The target is a post-transcriptional regulator from Neobacillus, possibly a single domain of the full protein.

Target sequence: MKMDNGQFRTQVKPAMVSKLEEFRLLGYDSVSESELWEYLTKKKWRKVTDEKKLYEIIQDILSIKVSDYISFATIETYKTAEFSLEDEEEWKELLK

The site is a mostly helical surface that mixes hydrophobic and polar side chains. A 90-residue minibinder meets it with its first two helices.

Starting binder sequence: SEEERRREILKAQQKPLAIRIFVSVLGESVSDEEEAKEYWDKFVEILESGDSQKALDYLEELMDKYLGGPKNFEEIFKEYEEFVELVKNQ

Computed backbone of the complex, before any changes:
Amino acid sequence: MKMDNGQFRTQVKPAMVSKLEEFRLLGYDSVSESELWEYLTKKKWRKVTDEKKLYEIIQDILSIKVSDYISFATIETYKTAEFSLEDEEEWKELLK
Amino acid sequence: SEEERRREILKAQQKPLAIRIFVSVLGESVSDEEEAKEYWDKFVEILESGDSQKALDYLEELMDKYLGGPKNFEEIFKEYEEFVELVKNQ
């Protein structure tokens, strides 16, 4: 278990809230703190095994561009659509 | 209210910029993690008060103490100038 995730999450919550406020003002108010934290884990901290300092974690949070998160979420949707497109051949048969 | 929406947009721009300047100062200057956490907690308190001038004053105090002033770090100086302008425009 990584020692720093739960501890830092409480400490850096003000930075997370600030980023989420930015999302909300740009019209993306459905993004939760948990979803944003998961994004950091999957995208920025994918292989984080080393202990980060407080300022480094805050820098990573602030470096989240709303457009990059939306692109990431859109790409995940396309991956789901790719599974649907694999079933698409049956749909194409129906259209013949 | 158009003015209320404008204030929300300005605050949304100010907070992340102020935090970015703050962590650049910490990363460059403060190696003691407990001291860094104390500065961060104080800074958060100021940010949550909504007093942008007080936030700028606190940042300048830290930069003076550890960096000899904002001009001494080129990589944060652009962001500092942007924050000064945002505070002026309130």

All structures and outcomes here are computed, and no statement about binding has been tested by experiment. Every change is made in the binder, and each variant is compared with the reference, the best design up to that point.

I9K/R20Y is predicted to bind much worse than the starting design. Both positions lie in helix 1, where Ile9 grazes the target's Leu25 and Arg20 rests against its Leu62. The variant cannot be placed on the target with confidence, so the new charge and the new ring cannot be judged separately.

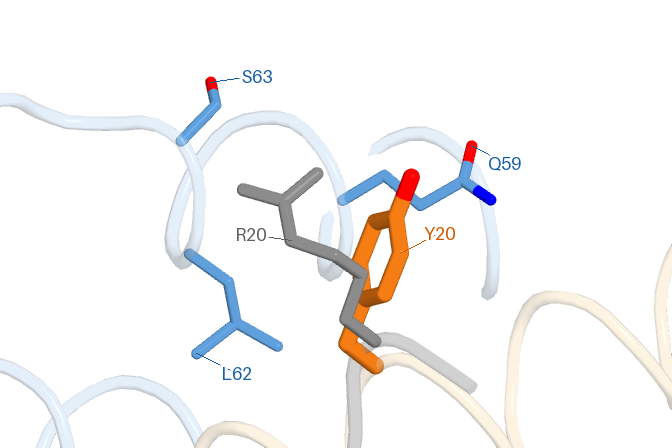
R20Y near Gln59, Leu62 and Ser63, with the old side chain in gray, the new one in orange and target residues in blue. Here and below, any dashes link polar atoms that lie close in one sampled model; some don't hold up in repeat predictions, and the text doesn't count them.

With V23D/K37M, computed binding goes down sharply, and no reliable pose emerges. Val23 in helix 1 sits among the target's Tyr55, Ile58 and Gln59, while Lys37 in helix 2 touches its Gln11. Burying a carboxylate where valine fitted is a plausible cost, though the methionine may contribute.

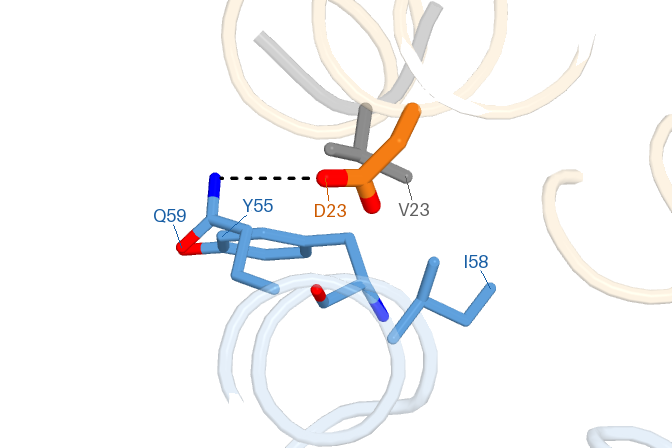
V23D with target residues Tyr55, Ile58 and Gln59.

A36S/D41E, in helix 2, comes out behind in the prediction. Ala36 brushes the target's Leu54 and Asp41 hydrogen-bonds to its Gln11, but neither replacement keeps a steady contact. Binder residues Lys15 and Trp40 also lose their packing against the target's Ser18 and Gln11, respectively, suggesting a wider loosening.

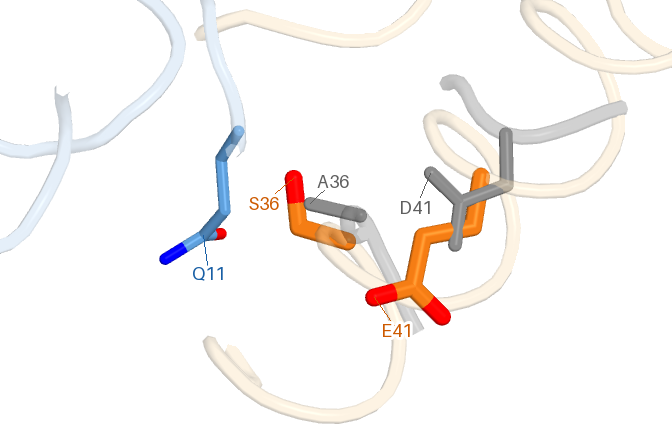
A36S/D41E with the target's Gln11.

L26S is expected to hurt. Leu26 in helix 1 only skims the target's Tyr55, whereas serine lies against it. The binder's Phe22 and Ala36 also reach that tyrosine, but Val23 loses it and Lys15 leaves the target's Ser18. The small polar side chain may allow a less favorable seating despite the added contacts.

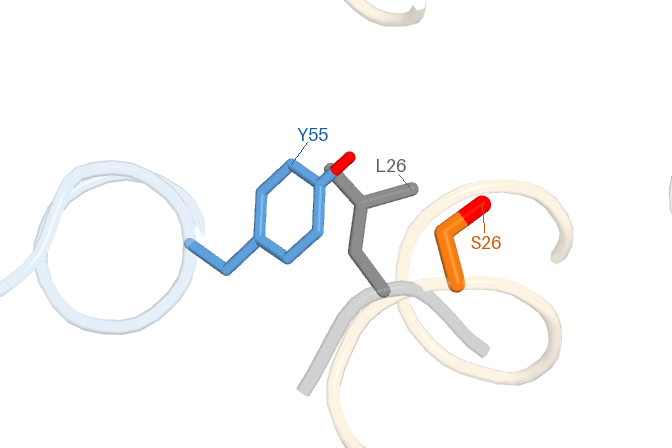
L26S beside the target's Tyr55.

I19L is predicted to bind better and becomes the reference. Both side chains lie against the target's Leu62 from helix 1, so the contact itself does not explain the gain. Leucine branches farther from the backbone and favors helices more than isoleucine does, either of which could improve the fit.

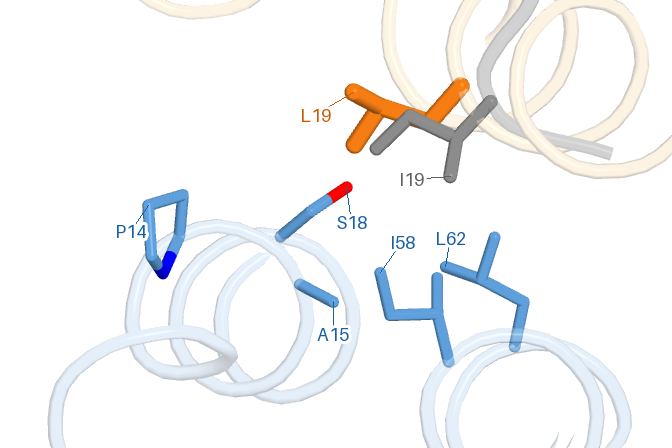
I19L with target residues Pro14, Ala15, Ser18, Ile58 and Leu62.

E33D/D41E falls far behind in the prediction, with no dependable placement. Glu33 in helix 2 lies along the target's Lys53 and hydrogen-bonds to the backbone of its Leu54. Aspartate keeps the charge but may be too short for that bond. The accompanying change also alters a partner of the target's Gln11.

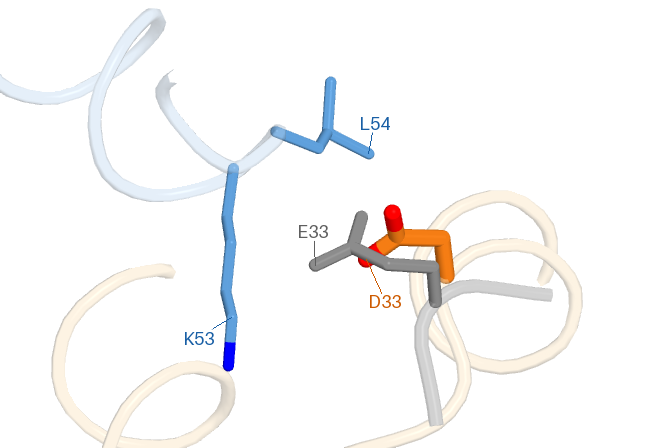
E33D with the target's Lys53 and Leu54.

L19E/K37R is expected to hurt badly, and its pose is uncertain. In the reference, Leu19 meets the target's Leu62, and Lys37 meets its Gln11 and Leu54. Glutamate would bring charge to a hydrophobic contact and arginine would add bulk, and either could be responsible.

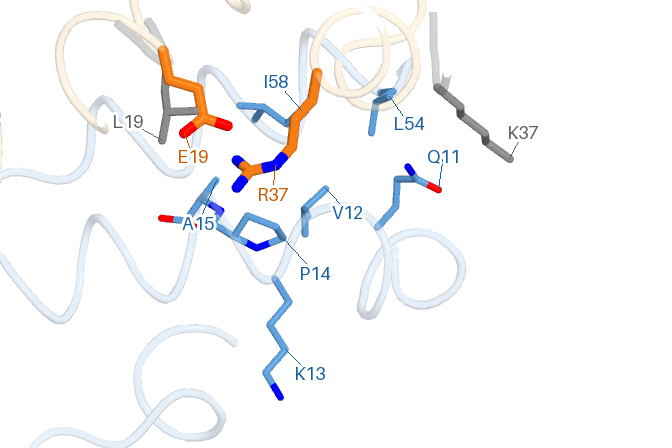
L19E/K37R laid onto the reference pose, with target residues including Gln11, Pro14, Leu54 and Ile58.

Computed binding drops steeply for K15S/E33M, which finds no trustworthy pose. Lys15 in helix 1 touches the target's Ser18 and forms a salt bridge with its Glu21, a pairing serine cannot make. Methionine at 33 has roughly the reach of glutamate but lacks the carboxylate that bonds to the target backbone.

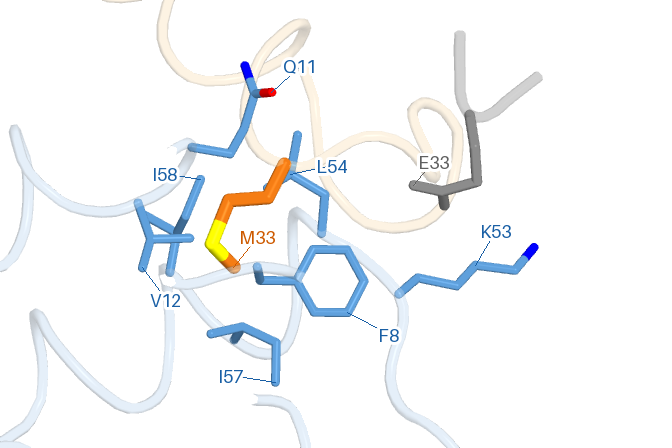
E33M laid onto the reference pose, with target residues including Lys53 and Leu54.

G27R is predicted to bind much worse. Gly27 in helix 1 hardly reaches the target's Tyr55. Arginine lies against Tyr55 and Gln59, hydrogen-bonds to the latter and forms a salt bridge with the target's Glu56, while the binder's Trp40 loses the target's Ala15. These mostly favorable contacts do not account for the decline.

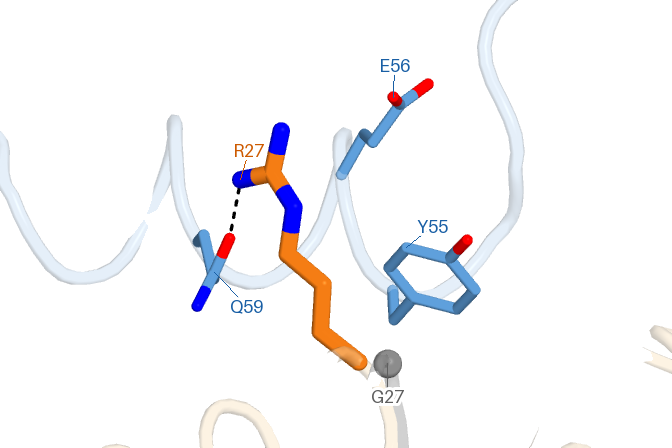
G27R with target residues Tyr55, Glu56 and Gln59.

P16K/K37T comes out ahead in the prediction and is carried forward. Lysine keeps the proline's contact with the target's Glu22 and adds a salt bridge, and removing proline may also steady helix 1. Thr37 exchanges packing against the target's Gln11 and Leu54 for a hydrogen bond to Gln11. Elsewhere, binder residues Glu8, Ile9 and Leu26 engage the target's Arg24, Leu25 and Tyr55, respectively, while Asp41 loses its bond to Gln11 and Trp40 its contact with Ala15. The credit cannot be divided between the two changes.

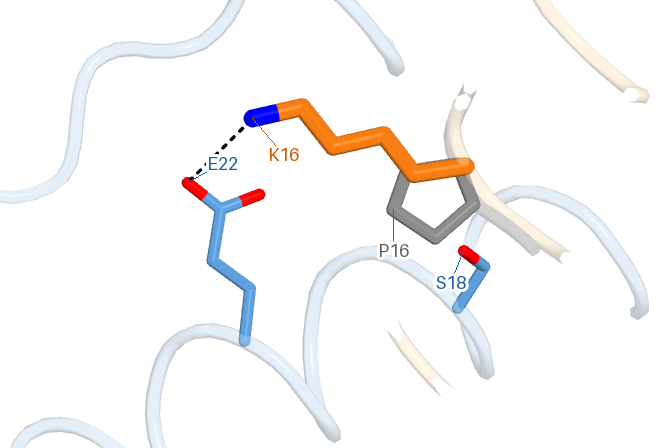
P16K with the target's Ser18 and Glu22.

With E8R/G27R, computed binding goes up, and both changes join the reference. Glu8 in helix 1 pairs with the target's Arg24, whereas Arg8 forms a salt bridge with its Glu21 and lies across Glu21 and Leu25. Arg27 again covers the target's Tyr55 and hydrogen-bonds to Gln59, now without the bridge to Glu56. Since G27R fared poorly alone, either Arg8 outweighs its cost or it suits the altered binder better.

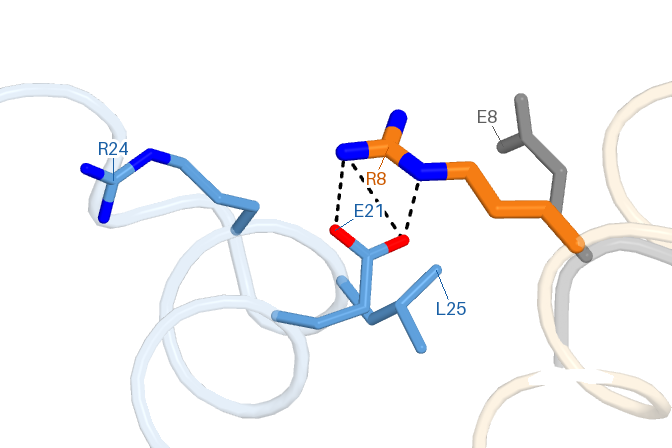
E8R with target residues Glu21, Arg24 and Leu25.

E2P/E33D is expected to hurt greatly and yields no credible pose. Glu2, at the start of helix 1, has no lasting contact with the target. Suspicion therefore falls on shortening Glu33, which bonds to the backbone of the target's Leu54, although proline could affect the helix.

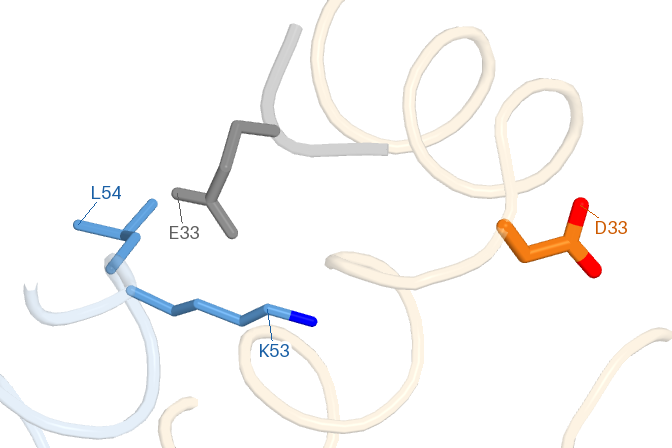
E33D laid onto the reference pose, with the target's Lys53 and Leu54.

A12Q leaves computed binding about the same and is not kept. Ala12 in helix 1 lightly touches the target's Glu21 and Leu25. Glutamine fits against both and hydrogen-bonds to the target's Ser18, backbone included. However, the binder's Arg8 and Lys16 lose packing against Glu21 and Glu22, respectively, so gains and losses may cancel.

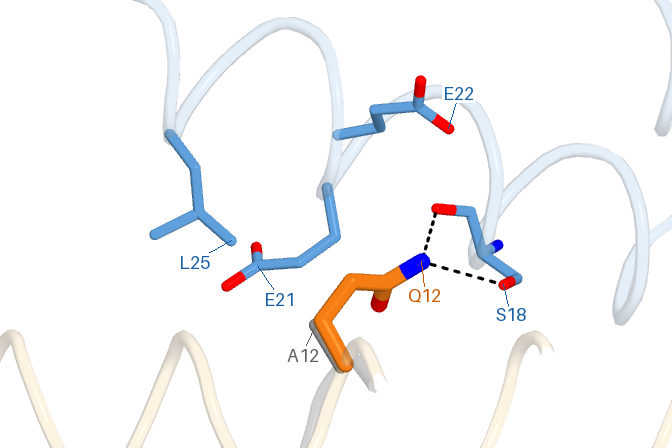
A12Q with target residues Ser18, Glu21, Glu22 and Leu25.

E33D/K71D is predicted to bind far worse, with no well-defined placement. Lys71 sits in a binder loop without a steady target contact. Aspartate at 33 has now accompanied the same outcome with three different partners, which strongly suggests that reach matters near the target's Lys53 and Leu54.

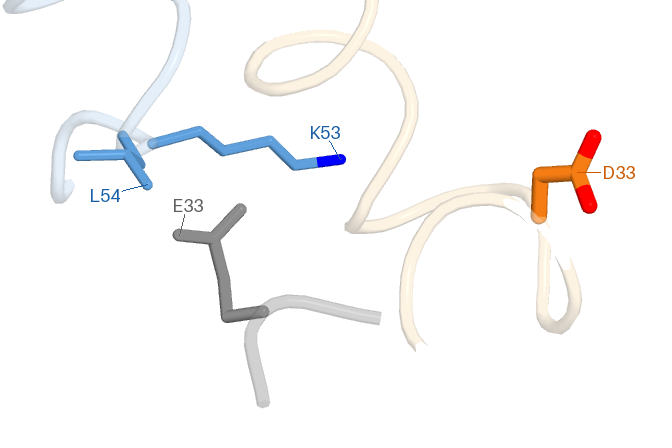
E33D overlaid on the reference pose beside the target's Lys53 and Leu54.

L26I/E33L comes out far behind in the prediction, and its position on the target is unresolved. Leu26 now leans on the target's Tyr55, and isoleucine preserves its hydrophobic character. Leucine at 33 cannot accept a hydrogen bond from the backbone of the target's Leu54, making it the likelier cause.

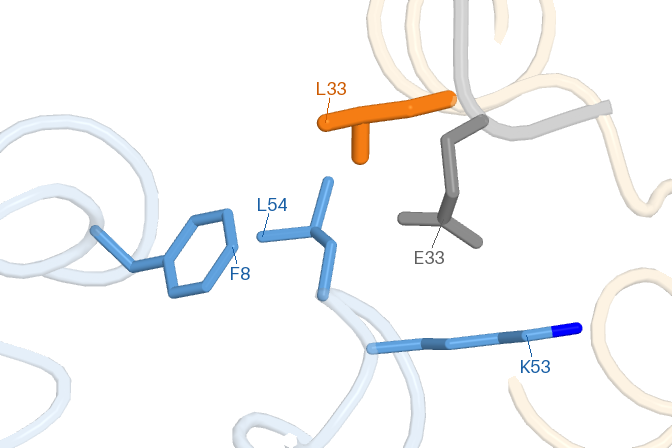
E33L with target residues Phe8, Lys53 and Leu54.

For A12G, computed binding goes down. The light contact of Ala12 with the target's Glu21 and Leu25 disappears, as does the packing of the binder's Arg8 against Glu21. Glycine offers no side chain and tends to loosen helices, which may explain why it fares worse than alanine or glutamine.

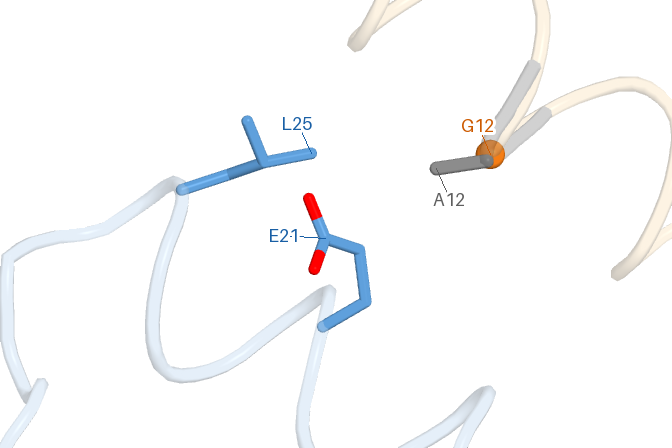
A12G with the target's Glu21 and Leu25.

K15M/L67I comes out level in the prediction, so the reference stands. Lys15 here rests on the target's Ser18 without its earlier salt bridge, and methionine only grazes that serine. Position 67, in helix 3, makes no steady contact either way. The charge at 15 appears dispensable in this setting.

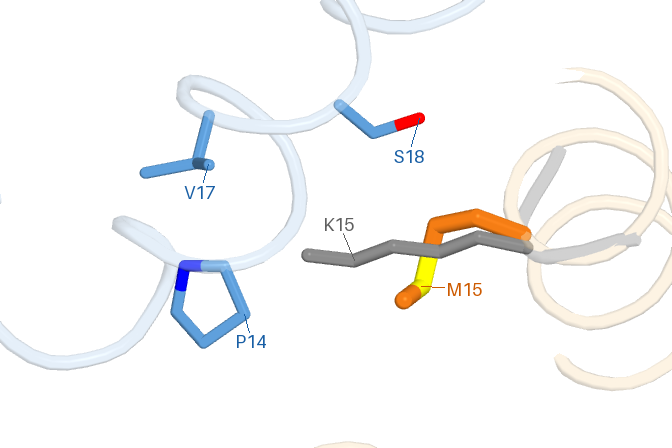
K15M with target residues Pro14, Val17 and Ser18.

R27H/V44L is expected to hurt severely, leaving no convincing pose. Histidine may be too short to copy the contacts of Arg27 with the target's Tyr55 and Gln59. In helix 2, leucine may crowd the target's Pro14, against which Val44 fits. Neither change is tested alone.

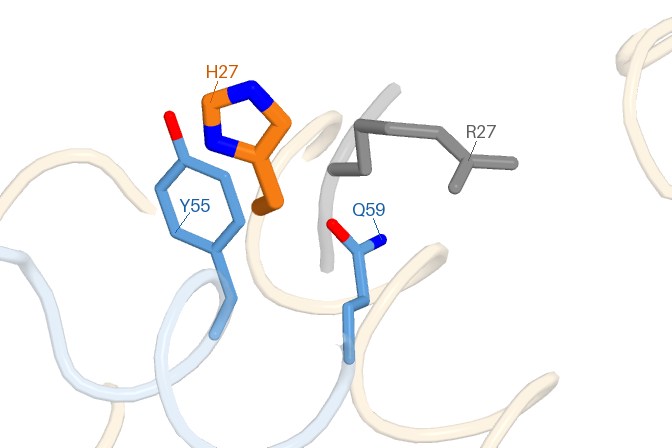
R27H with the target's Tyr55 and Gln59.

R5Y/L26V is predicted to bind about as well as the reference and is not adopted. Tyr5 in helix 1 retains the arginine's hydrogen bond to the backbone of the target's Leu25 and adds packing against that residue. Val26 still meets the target's Tyr55, but the binder's Thr37 loses its bond to Gln11, perhaps offsetting any gain.

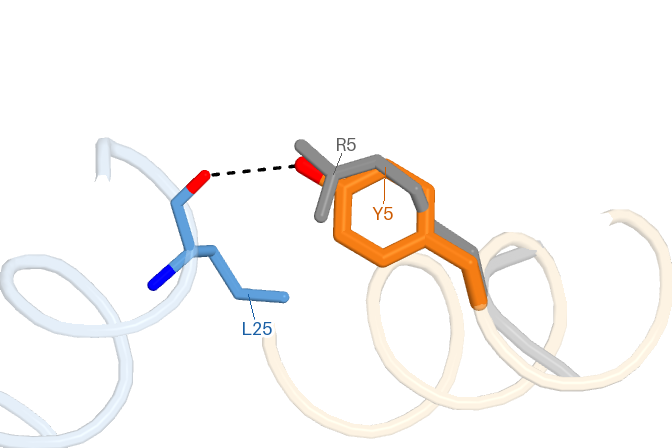
R5Y beside the target's Leu25.

The best design overall carries E8R/P16K/I19L/G27R/K37T. It is predicted to bind far better than the starting design, and its interface is modelled with confidence.

Final binder sequence: SEEERRRRILKAQQKKLALRIFVSVLRESVSDEEEATEYWDKFVEILESGDSQKALDYLEELMDKYLGGPKNFEEIFKEYEEFVELVKNQ

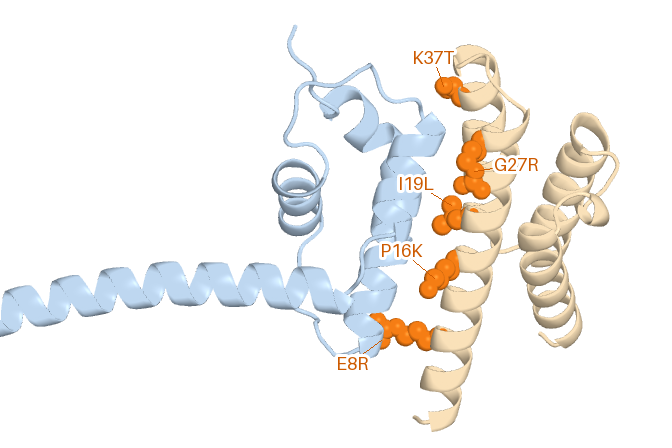
The final complex, with the target in pale blue, the binder in pale orange and side chains that differ from the start as orange spheres.

The predictions favor a hydrophobic center in the binder: Leu19 against the target's Leu62, Val23 against Ile58 and Gln59, and a nonpolar residue at 26 against Tyr55. From helix 2, Trp40 spans the target's Gln11, Pro14, Leu54 and Ile58, and Val44 meets Pro14, although tryptophan is never varied and valine only in a pair.

Around this center, they favor polar side chains of suitable reach. Glutamate at 33, bonded to the backbone of the target's Leu54, appears especially important, since every variant replacing it falls far behind. The best design also sets Arg8 and Lys16 against the target's Glu21 and Glu22, and Thr37 against its Gln11, each introduced alongside another change. Arg27 at the target's Tyr55 and Gln59 is supported only in combination, while binder positions 5 and 15 seem more tolerant.

The predictions argue against shortening Glu33 or removing its carboxylate, against glycine at 12 and serine at 26, and, less directly, against acidic residues at 19 or 23. Added contacts alone do not ensure better computed binding to this target.